Client: An arginine sits on a strand of my target, amid a patch rich in basic residues. The target is a DUF2344 domain-containing protein from unclassified Planctomycetaceae, and the binder is a nanobody, numbered sequentially rather than by an antibody scheme.

Target: MNPRPDQHCRIRIRFAKNESLRFLGHRDLIRSMERIFRRAGLKLVMSEGFHPRPRMRFSEPLSFGQVGLNEVMDLVVIAIDDPAQLKERLNQKSLCGLEFKHIEILKDGDEKLKARSFCYEVVIPSDLRDRVAVKIDRFLAEKNYFVERARREQTIDIRPLVLNLRLEGCQLQMQLQATQDAGVRPKDILELLDLSIESRRGSVLTRTAVQL

Starting nanobody: EVQLVESGGGLVQPGGSLRLSCAASGFTIDDSTMAWFRQAPGKEREGVSGILPGDGDTYYADSVKGRFTISSDNAKNTVYLQMNSLRPEDTAVYYCARGLQNYLDGLKEEEFDYWGKGTLVTVSS

Co-folded model of the target and the binder:
């Protein structure tokens, strides 16, 4: 007998995709997650299409090569008993570099999985610190900062979309607003600070938060 | 910086064909669910067709099955809707939409988080 719809449980999962998995693509991540969920004994609610799939929803995927420390997804399951025990089981069945950090059971009326902002960090070489600090101060003093997009005839004002930009020691920290229109990318910030992959000596861009 | 730009709308006679395009930027369509919705004057917006470009799975509303074909060119990050055997009731503004779910079982507006501005299709003598 199929479970009744009122027996469905929506859970929100926070997870980290660490250095060893930063080149695992999003589709491969989804497939890995499904295998882990099944090995952990979750009973997954499936979609009704011709090709049924577990009902998963994600926030904006990480760019290729990025680390994510507190990513978020929603999953529909048939009842769970204890989120903390489920987290432990998921981590026991997980991959190296994929860590489940928190599981929350959602109630009707809880917020949709829609990011309001993204937080990032990257370590910069110490010899660039003073130059970057000056560039940050100049950018923050601007009312507007326009960048061009390759597929657009118009420019985008990214200044109001940068909610926080600071340098703490050699760690560059940014908080970027998520928008449904043209938005700001961490690449835009790195470019305005003149921080190419080469000048950063290959330091890894890390998404530290997806804020709902 | 998600952007969806529809094109290809226009005026066409009944029985004719049009091909709509949705050029996406700011994300890769491989990682998304993509869909076409339409809204005729005085009516609610309704789902027309959907695709999971990473897998190739498709969905069609009953009213368009056999007449419309959704496809994608993942290298160009673009979704297409080939509309054949057009009828006056297909007259609508057609919208491209993006969702971050990993499944496709019908087209519910609330499952899509970004929308294009639409392109008008008019089917008339």
């Amino acid at each position: 007998m199929n479970p009744r719809p009122d027996q469905h449980c929506r859970i929100r999962i926070r997870f980290a995709k660490n250095e060893s998995l930063r080149f695992l693509g999003h589709r491969d991540l989804i497939r890995s997650m499904e295998r882990i969920f099944r090995r952990a004994g979750l009973k997954l609610v499936m979609s009704e299409g011709f090709h049924p799939r577990p009902r998963m929803r994600f926030s904006e995927p990480l760019s290729f090569g990025q680390v994510g420390l507190n990513e978020v997804m929603d999953l529909v399951v048939i009842a769970i008993d204890d989120p903390a025990q489920l987290k432990e089981r998921l981590n026991q069945k997980s991959l190296c570099g994929l860590e489940f950090k928190h599981i929350e059971i959602l109630k009707d009326g809880d917020e949709k999985l829609k990011a309001r902002s993204f937080c990032y960090e990257v370590v910069i070489p110490s010899d660039l610190r003073d130059r970057v600090a000056v560039k940050i101060d100049r950018f923050l003093a601007e009312k507007n900062y326009f960048v061009e997009r390759a597929r657009r005839e118009q420019t985008i004002d990214i200044r109001p979309l940068v909610l926080n930009l600071r340098l703490e020691g050699c760690q560059l920290q940014m908080q970027l607003q998520a928008t449904q229109d043209a938005g700001v990318r961490p690449k835009d910030i790195l470019e305005l600070l003149d921080l190419s992959i080469e000048s950063r000596r290959g330091s890894v861009l890390t998404r530290t938060a997806v804020q709902l | 910086e998600v952007q969806l730009v529809e094109s290809g709308g226009g005026l066409v006679q009944p029985g004719g064909s049009l091909r709509l395009s949705c050029a996406a930027s700011g994300f890769t369509i491989d990682d998304s669910t993509m869909a076409w919705f339409r809204q005729a004057p005085g009516k609610e917006r309704e789902g027309v067709s959907g695709i999971l470009p990473g897998d190739g799975d498709t969905y069609y509303a009953d009213s368009v099955k056999g007449r419309f074909t959704i496809s994608s060119d993942n290298a160009k990050n673009t979704v297409y809707l080939q509309m054949n055997s057009l009828r006056p009731e297909d007259t609508a503004v057609y919208y491209c939409a993006r969702g971050l779910q990993n499944y496709l079982d019908g087209l519910k507006e609330e499952e899509f988080d970004y929308w294009g501005k639409g392109t008008l299709v008019t089917v008339s003598s």

Consultant: Every structure and binding change we discuss is computed, not measured. Each step modifies the template, meaning the best design so far.

Client: In the nanobody's CDR3, Leu100 pairs backbones with target Phe58 and touches Ser59 and Pro61, while Asp105 forms a salt bridge with target Arg55. Could Leu100Ile/Asp105Glu tighten the hold?

Consultant: No, a far looser hold is predicted, with no reliable pose. Branching near the backbone or lengthening the acid might disturb the fit, but their effects are inseparable here.

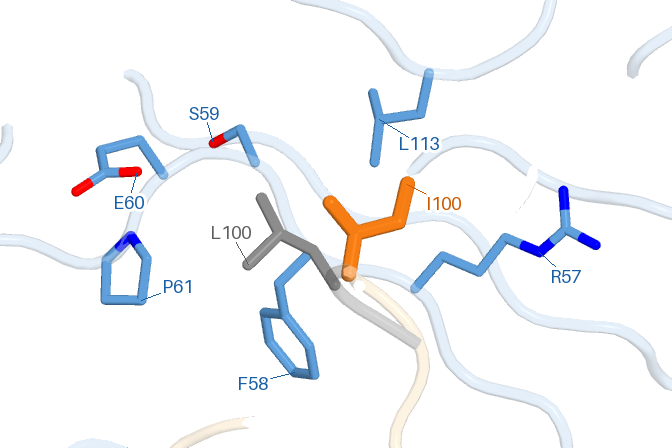
Leu100Ile near target Phe58, Ser59 and Pro61, with the old side chain gray, the new orange and target residues blue. These views use one predicted model apiece and draw its polar contacts as dashes; the description keeps to bonds found in a majority of the models.

Client: CDR3's Tyr103 rests against target Ser47 and Arg55. How does Tyr103Leu compare?

Consultant: It probably falls far short of the template, and its placement is uncertain. A flat ring can lie along an arginine in a way leucine cannot, which may explain the loss.

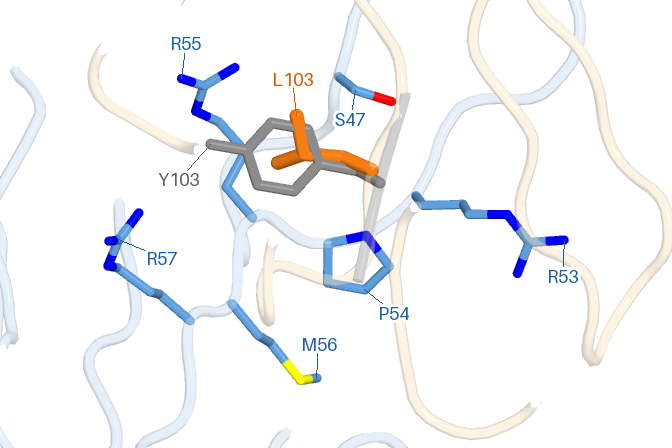
Tyr103Leu beside target Ser47 and Arg55.

Client: Returning to the residues on target Phe58 and Arg55, might Leu100Phe/Asp105Asn bind more poorly?

Consultant: Yes, much poorer binding is expected, without a dependable pose. Phenylalanine adds bulk and asparagine removes the charge facing Arg55; either could be responsible.

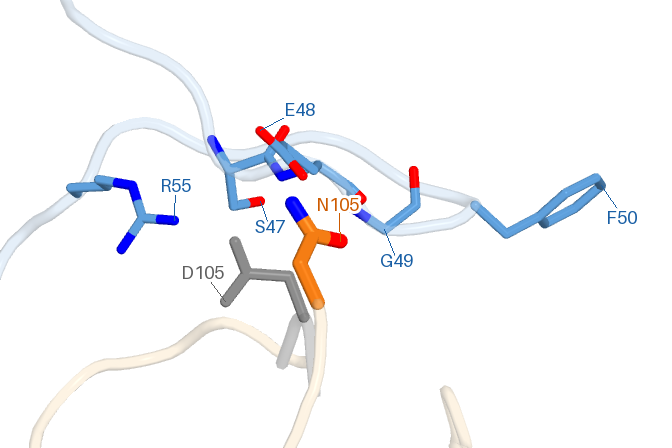
Asp105Asn laid onto the earlier pose, near target Ser47, Glu48 and Arg55.

Client: Besides Tyr103 on target Ser47 and Arg55, CDR3 has Tyr114 on target Gln180. Does Tyr103Ser/Tyr114Gly compromise binding?

Consultant: Yes, in the prediction it does. Ser103 only grazes Ser47, and Gly114 makes no lasting contact. Lost packing is the likely cause, though either ring could account for it.

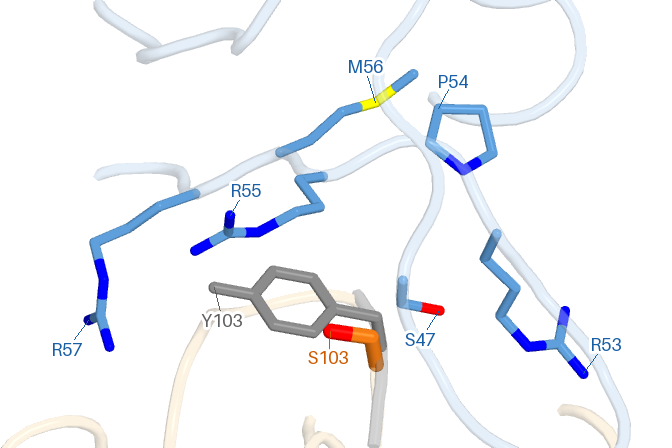
Tyr103Ser near target Ser47 and Arg55.

Client: CDR3's Glu110 just brushes target Arg57 and Lys112. Could Glu110Asn strengthen the grip?

Consultant: No, the predicted grip stays similar. Asn110 leans on Lys112, and the acid was apparently contributing little here. The template keeps Glu110.

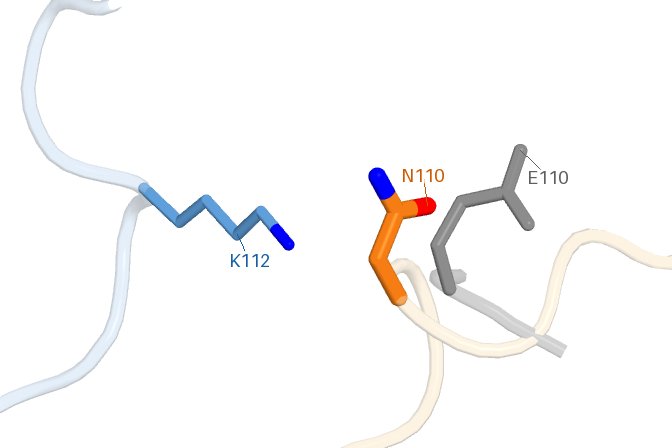
Glu110Asn beside target Lys112.

Client: CDR1's Phe27 grazes target Glu60. In CDR3, Gln101 skims target Met56 and Arg57, Leu104 skims Gly49, and Asp113's backbone hydrogen-bonds to Gln180. How does Phe27Gln/Gln101Tyr/Leu104Ile/Asp113Met fare?

Consultant: It probably does far worse. Gln27 bonds to target Pro61's backbone, Tyr101 meets Arg57 and Met113 meets Lys114, while Ile104 has no steady partner. Elsewhere, binder Asp105 leaves Ser47 and binder Glu111 loses its backbone bond to Arg57. New contacts need not add up to a better interface.

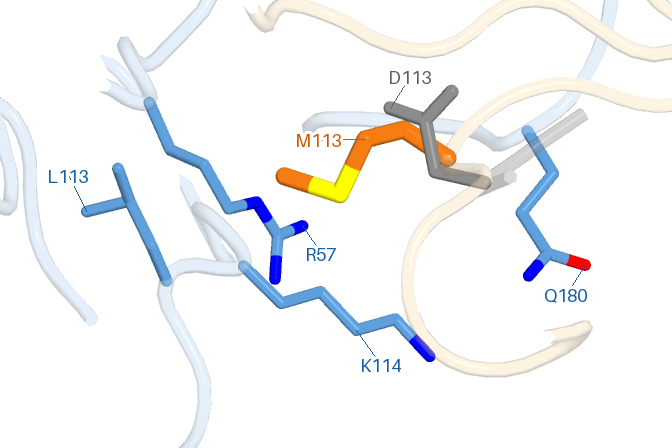
Asp113Met among target Arg57, Lys114 and Gln180.

Client: With Gln101 only skimming target Met56 and Arg57, might Gln101Asn bind more poorly?

Consultant: No, it should bind better, and it becomes the template. Asn101 hydrogen-bonds to Arg57, and binder Asp113 gains salt bridges to target Arg57 and Lys112. The shorter amide seems better placed to meet the arginine.

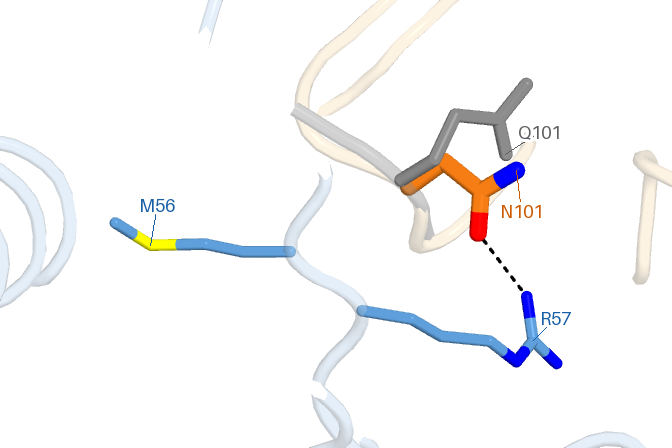
Gln101Asn beside target Met56 and Arg57.

Client: CDR3's Glu111 now makes only glancing contact with target Arg57 and Lys112. Does Glu111Arg compromise binding?

Consultant: Yes, severely by prediction, and no trustworthy pose emerges. A positive charge beside those basic residues is probably repelled.

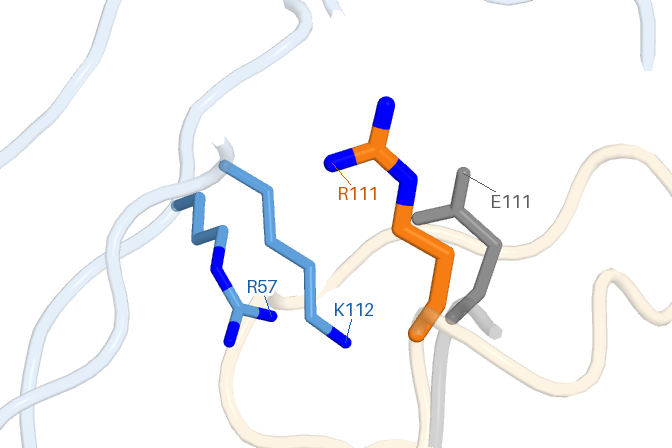
Glu111Arg laid onto the earlier pose, near target Arg57 and Lys112.

Client: CDR2's Leu52 lies against target Arg53, and Glu111 still grazes target Arg57 and Lys112. Could Leu52Glu/Glu111Asp give a tighter hold?

Consultant: Yes, a tighter hold is predicted, and both substitutions enter the template. Glu52 keeps the packing on Arg53 and adds a salt bridge, while Asp111 bridges to Arg57 and Lys112. The pose shifts, with binder Asp30 pairing with target Arg27 and binder Asp55 losing its bridge to Arg53. Better-placed acids plausibly explain the gain, though neither earns sole credit.

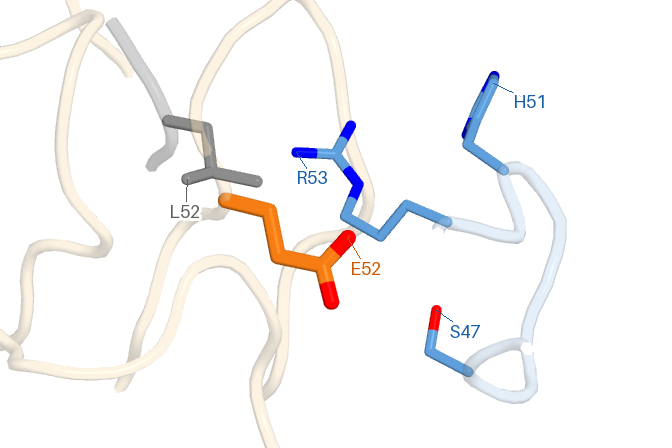
Leu52Glu near target His51 and Arg53.

Client: At CDR3's end, Asp113 now brushes target Thr179 and Gln180, and Tyr114 sits on Gln180 and Asp181. How does Asp113Ser/Tyr114Asp compare?

Consultant: It probably underperforms the template by a wide margin. Ser113 only grazes target Glu60 and Gln180, Asp114 scarcely reaches Gln180, and binder Tyr103 slips off target Arg53. Packing appears to be lost with nothing in return.

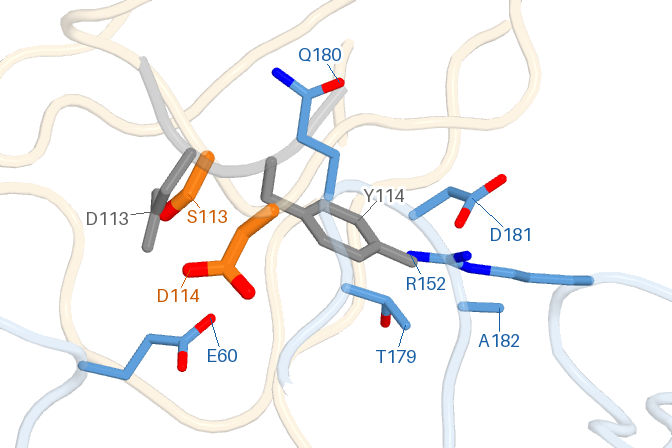
Asp113Ser/Tyr114Asp near target Glu60, Gln180 and Asp181.

Client: Might Tyr114Asp alone, replacing that ring on target Gln180 and Asp181, bind more poorly?

Consultant: Yes, much poorer binding is expected. Asp114 hardly touches Gln180, the pose shifts, and binder Asp30 loses its bridge to target Arg27. In this template, the ring seems to steady the wider interface.

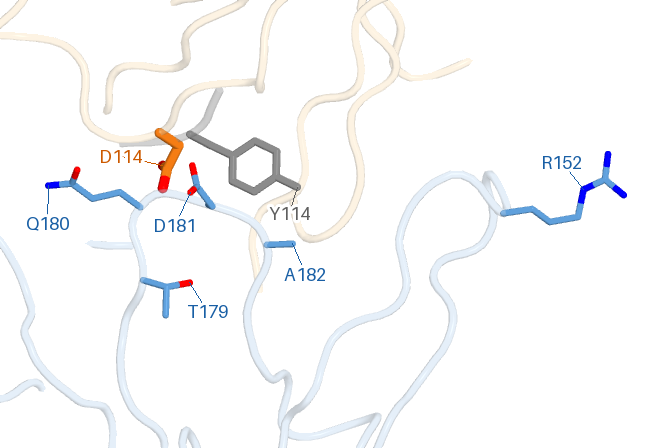
Tyr114Asp near target Gln180 and Asp181.

Client: Glu52 pairs with target Arg53, Asn101 bonds to Arg57, Tyr103 contacts Ser47, Arg53 and Arg55, and CDR3's Gly106 has no steady partner. Does Glu52Leu/Asn101Gln/Tyr103Trp/Gly106Ser compromise binding?

Consultant: Yes, the predicted loss is large. In a shifted pose, Leu52 lacks the salt bridge, Gln101 lacks the hydrogen bond and Ser106 stays unengaged. Trp103 spreads over target Ser47, Arg55, Met56 and Arg57 but loses the bond to Arg55. Undoing earlier substitutions may explain much of this, so tryptophan cannot be judged separately.

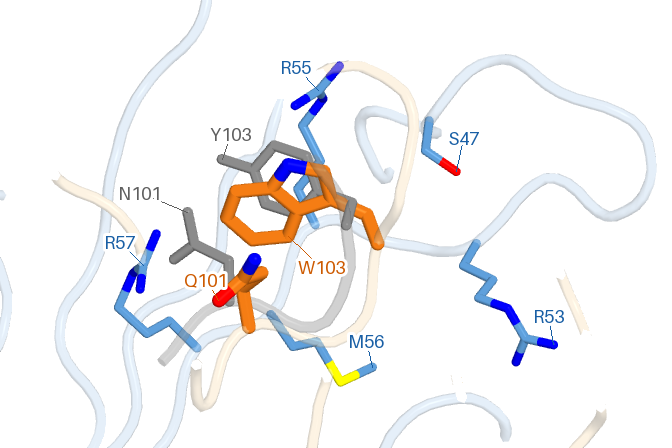
Asn101Gln/Tyr103Trp beside target Ser47, Arg55, Met56 and Arg57.

Client: Glu52 bridges to target Arg53, and Asp111 to Arg57 and Lys112. CDR3's Phe112 and Asp113 both brush target Gln180. Could Glu52Tyr/Asp111Gly/Phe112Pro/Asp113Leu tighten the hold?

Consultant: No, the modelled hold is far looser, with no convincing pose. Removing acids from this basic surface is a likely cause, and glycine and proline may also reshape the loop.

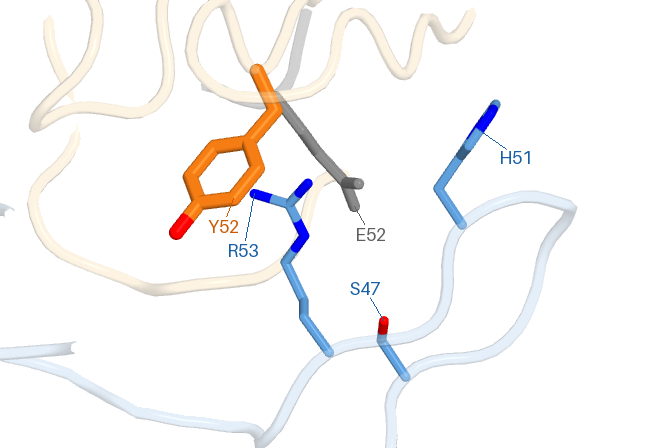
Glu52Tyr laid onto the earlier pose, near target His51 and Arg53.

Client: Take the CDR3 stretch from Asp111, on target Arg57 and Lys112, to Tyr114, on target Gln180 and Asp181. How does Asp111Trp/Phe112Trp/Asp113Asn/Tyr114Glu fare?

Consultant: It probably trails the template badly, and it docks differently. Trp111 lands on target Ser59, Glu60 and Pro61, Asn113 grazes target Arg27, and Trp112 and Glu114 find no stable partner. Losing Asp111's salt bridges may help dislodge the loop.

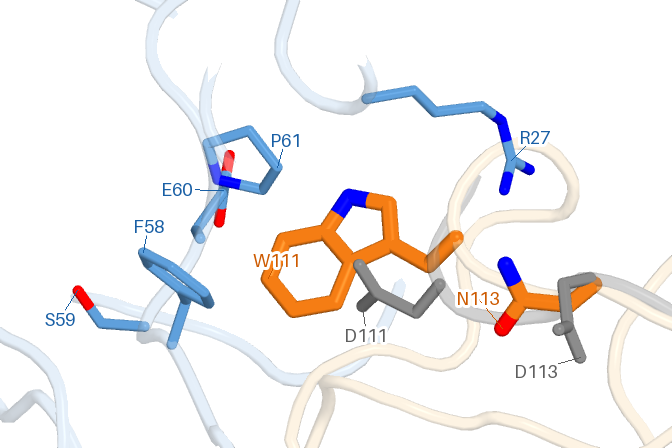
Asp111Trp/Asp113Asn near target Arg27, Ser59, Glu60 and Pro61, with the old binder laid onto the new pose.

Client: CDR3's Leu104 has no lasting target contact in this template. Might Leu104Ile bind more poorly?

Consultant: No, binding should be similar. Ile104 stays clear of the target too, which probably explains the tolerance. The template is unchanged.

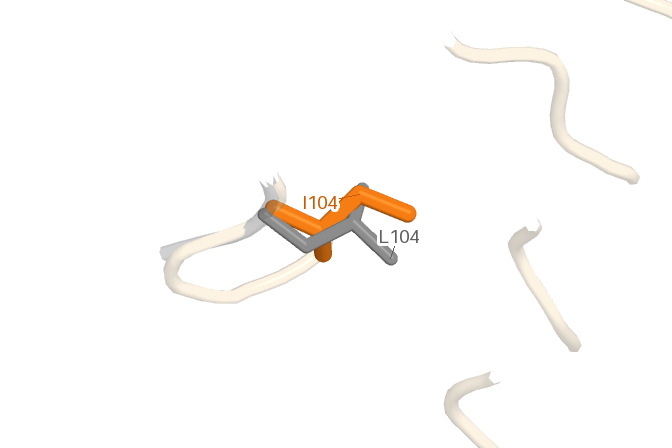
Leu104Ile, with no target residue close enough to draw.

Client: CDR2's Pro53 hydrogen-bonds through its backbone to target Arg53. Leu104 is free, Asp113 brushes target Thr179 and Gln180, and Tyr114 rests on Gln180 and Asp181. Does Pro53Glu/Leu104Ile/Asp113Ser/Tyr114Asp compromise binding?

Consultant: No, it is a predicted improvement, and the whole set joins the template. Glu53 forms a salt bridge with Arg53, while positions 104, 113 and 114 contribute little or no contact. Binder Val5, Arg98 and Leu100 gain packing on target Arg152, Pro61 and Glu60, respectively. Since Asp113Ser/Tyr114Asp fares badly alone and Leu104Ile is neutral, Glu53 is the likeliest driver, although no variant isolates it. The contacts don't fully explain why Tyr114 is now dispensable.

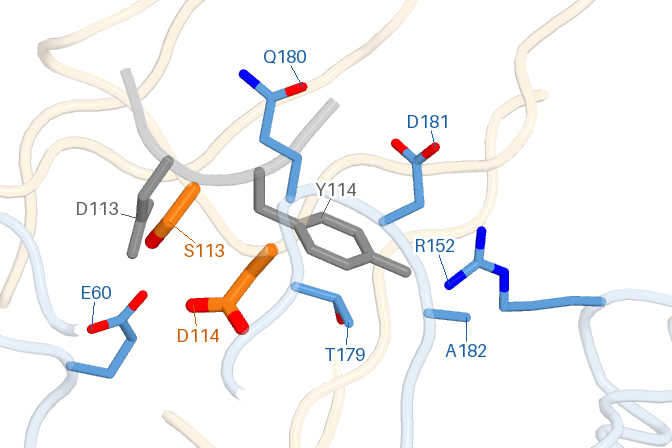
Asp113Ser/Tyr114Asp beside target Glu60, Gln180 and Asp181.

Client: CDR3's Asn102 hydrogen-bonds to target Arg53 and the backbones of Pro54 and Met56. Could Asn102Tyr give a tighter hold?

Consultant: No, a far looser hold is predicted, and the pose is unreliable. The small amide appears to fit against the target's main chain, where a ring could neither fit nor bond in the same way.

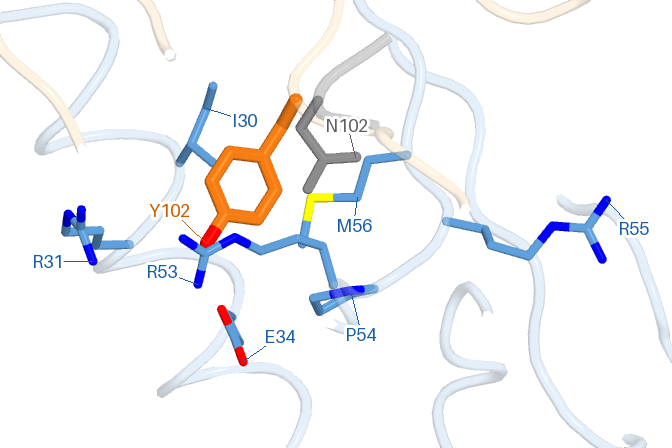
Asn102Tyr near target Arg53, Pro54 and Met56.

Client: Which design comes out best overall?

Consultant: The one carrying Leu52Glu/Pro53Glu/Gln101Asn/Leu104Ile/Glu111Asp/Asp113Ser/Tyr114Asp. It is predicted to bind far better than the start, with a confidently modelled interface.

Final nanobody: EVQLVESGGGLVQPGGSLRLSCAASGFTIDDSTMAWFRQAPGKEREGVSGIEEGDGDTYYADSVKGRFTISSDNAKNTVYLQMNSLRPEDTAVYYCARGLNNYIDGLKEEDFSDWGKGTLVTVSS

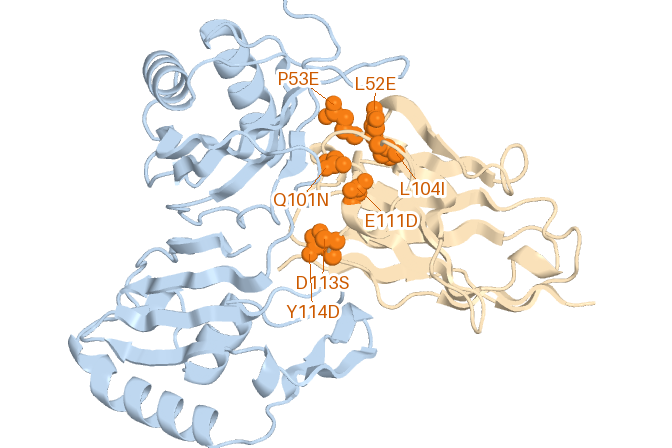
The final complex, with the target pale blue, the binder pale orange and side chains differing from the start as orange spheres.

Client: So what does this target want from a binder?

Consultant: The predictions favor well-placed acids facing its basic residues: binder Glu52 and Glu53 at target Arg53, and binder Asp111 between target Arg57 and Lys112. Along the target's strand, they favor binder Leu100 pairing backbones with Phe58, and short amides at binder positions 101 and 102 for Arg57 and the Met56 backbone. Binder Tyr103 supplies a ring against target Arg55. Position 104 accepts leucine or isoleucine, and 110 tolerates asparagine.

They disfavor a positive charge at binder position 111, a bulky ring at 102, and leucine in place of Tyr103. Joint changes at 100 and 105 also fare badly. Removing Tyr114 is risky, being favored only alongside Pro53Glu, Leu104Ile and Asp113Ser, so each substitution is best judged together with the rest of the interface.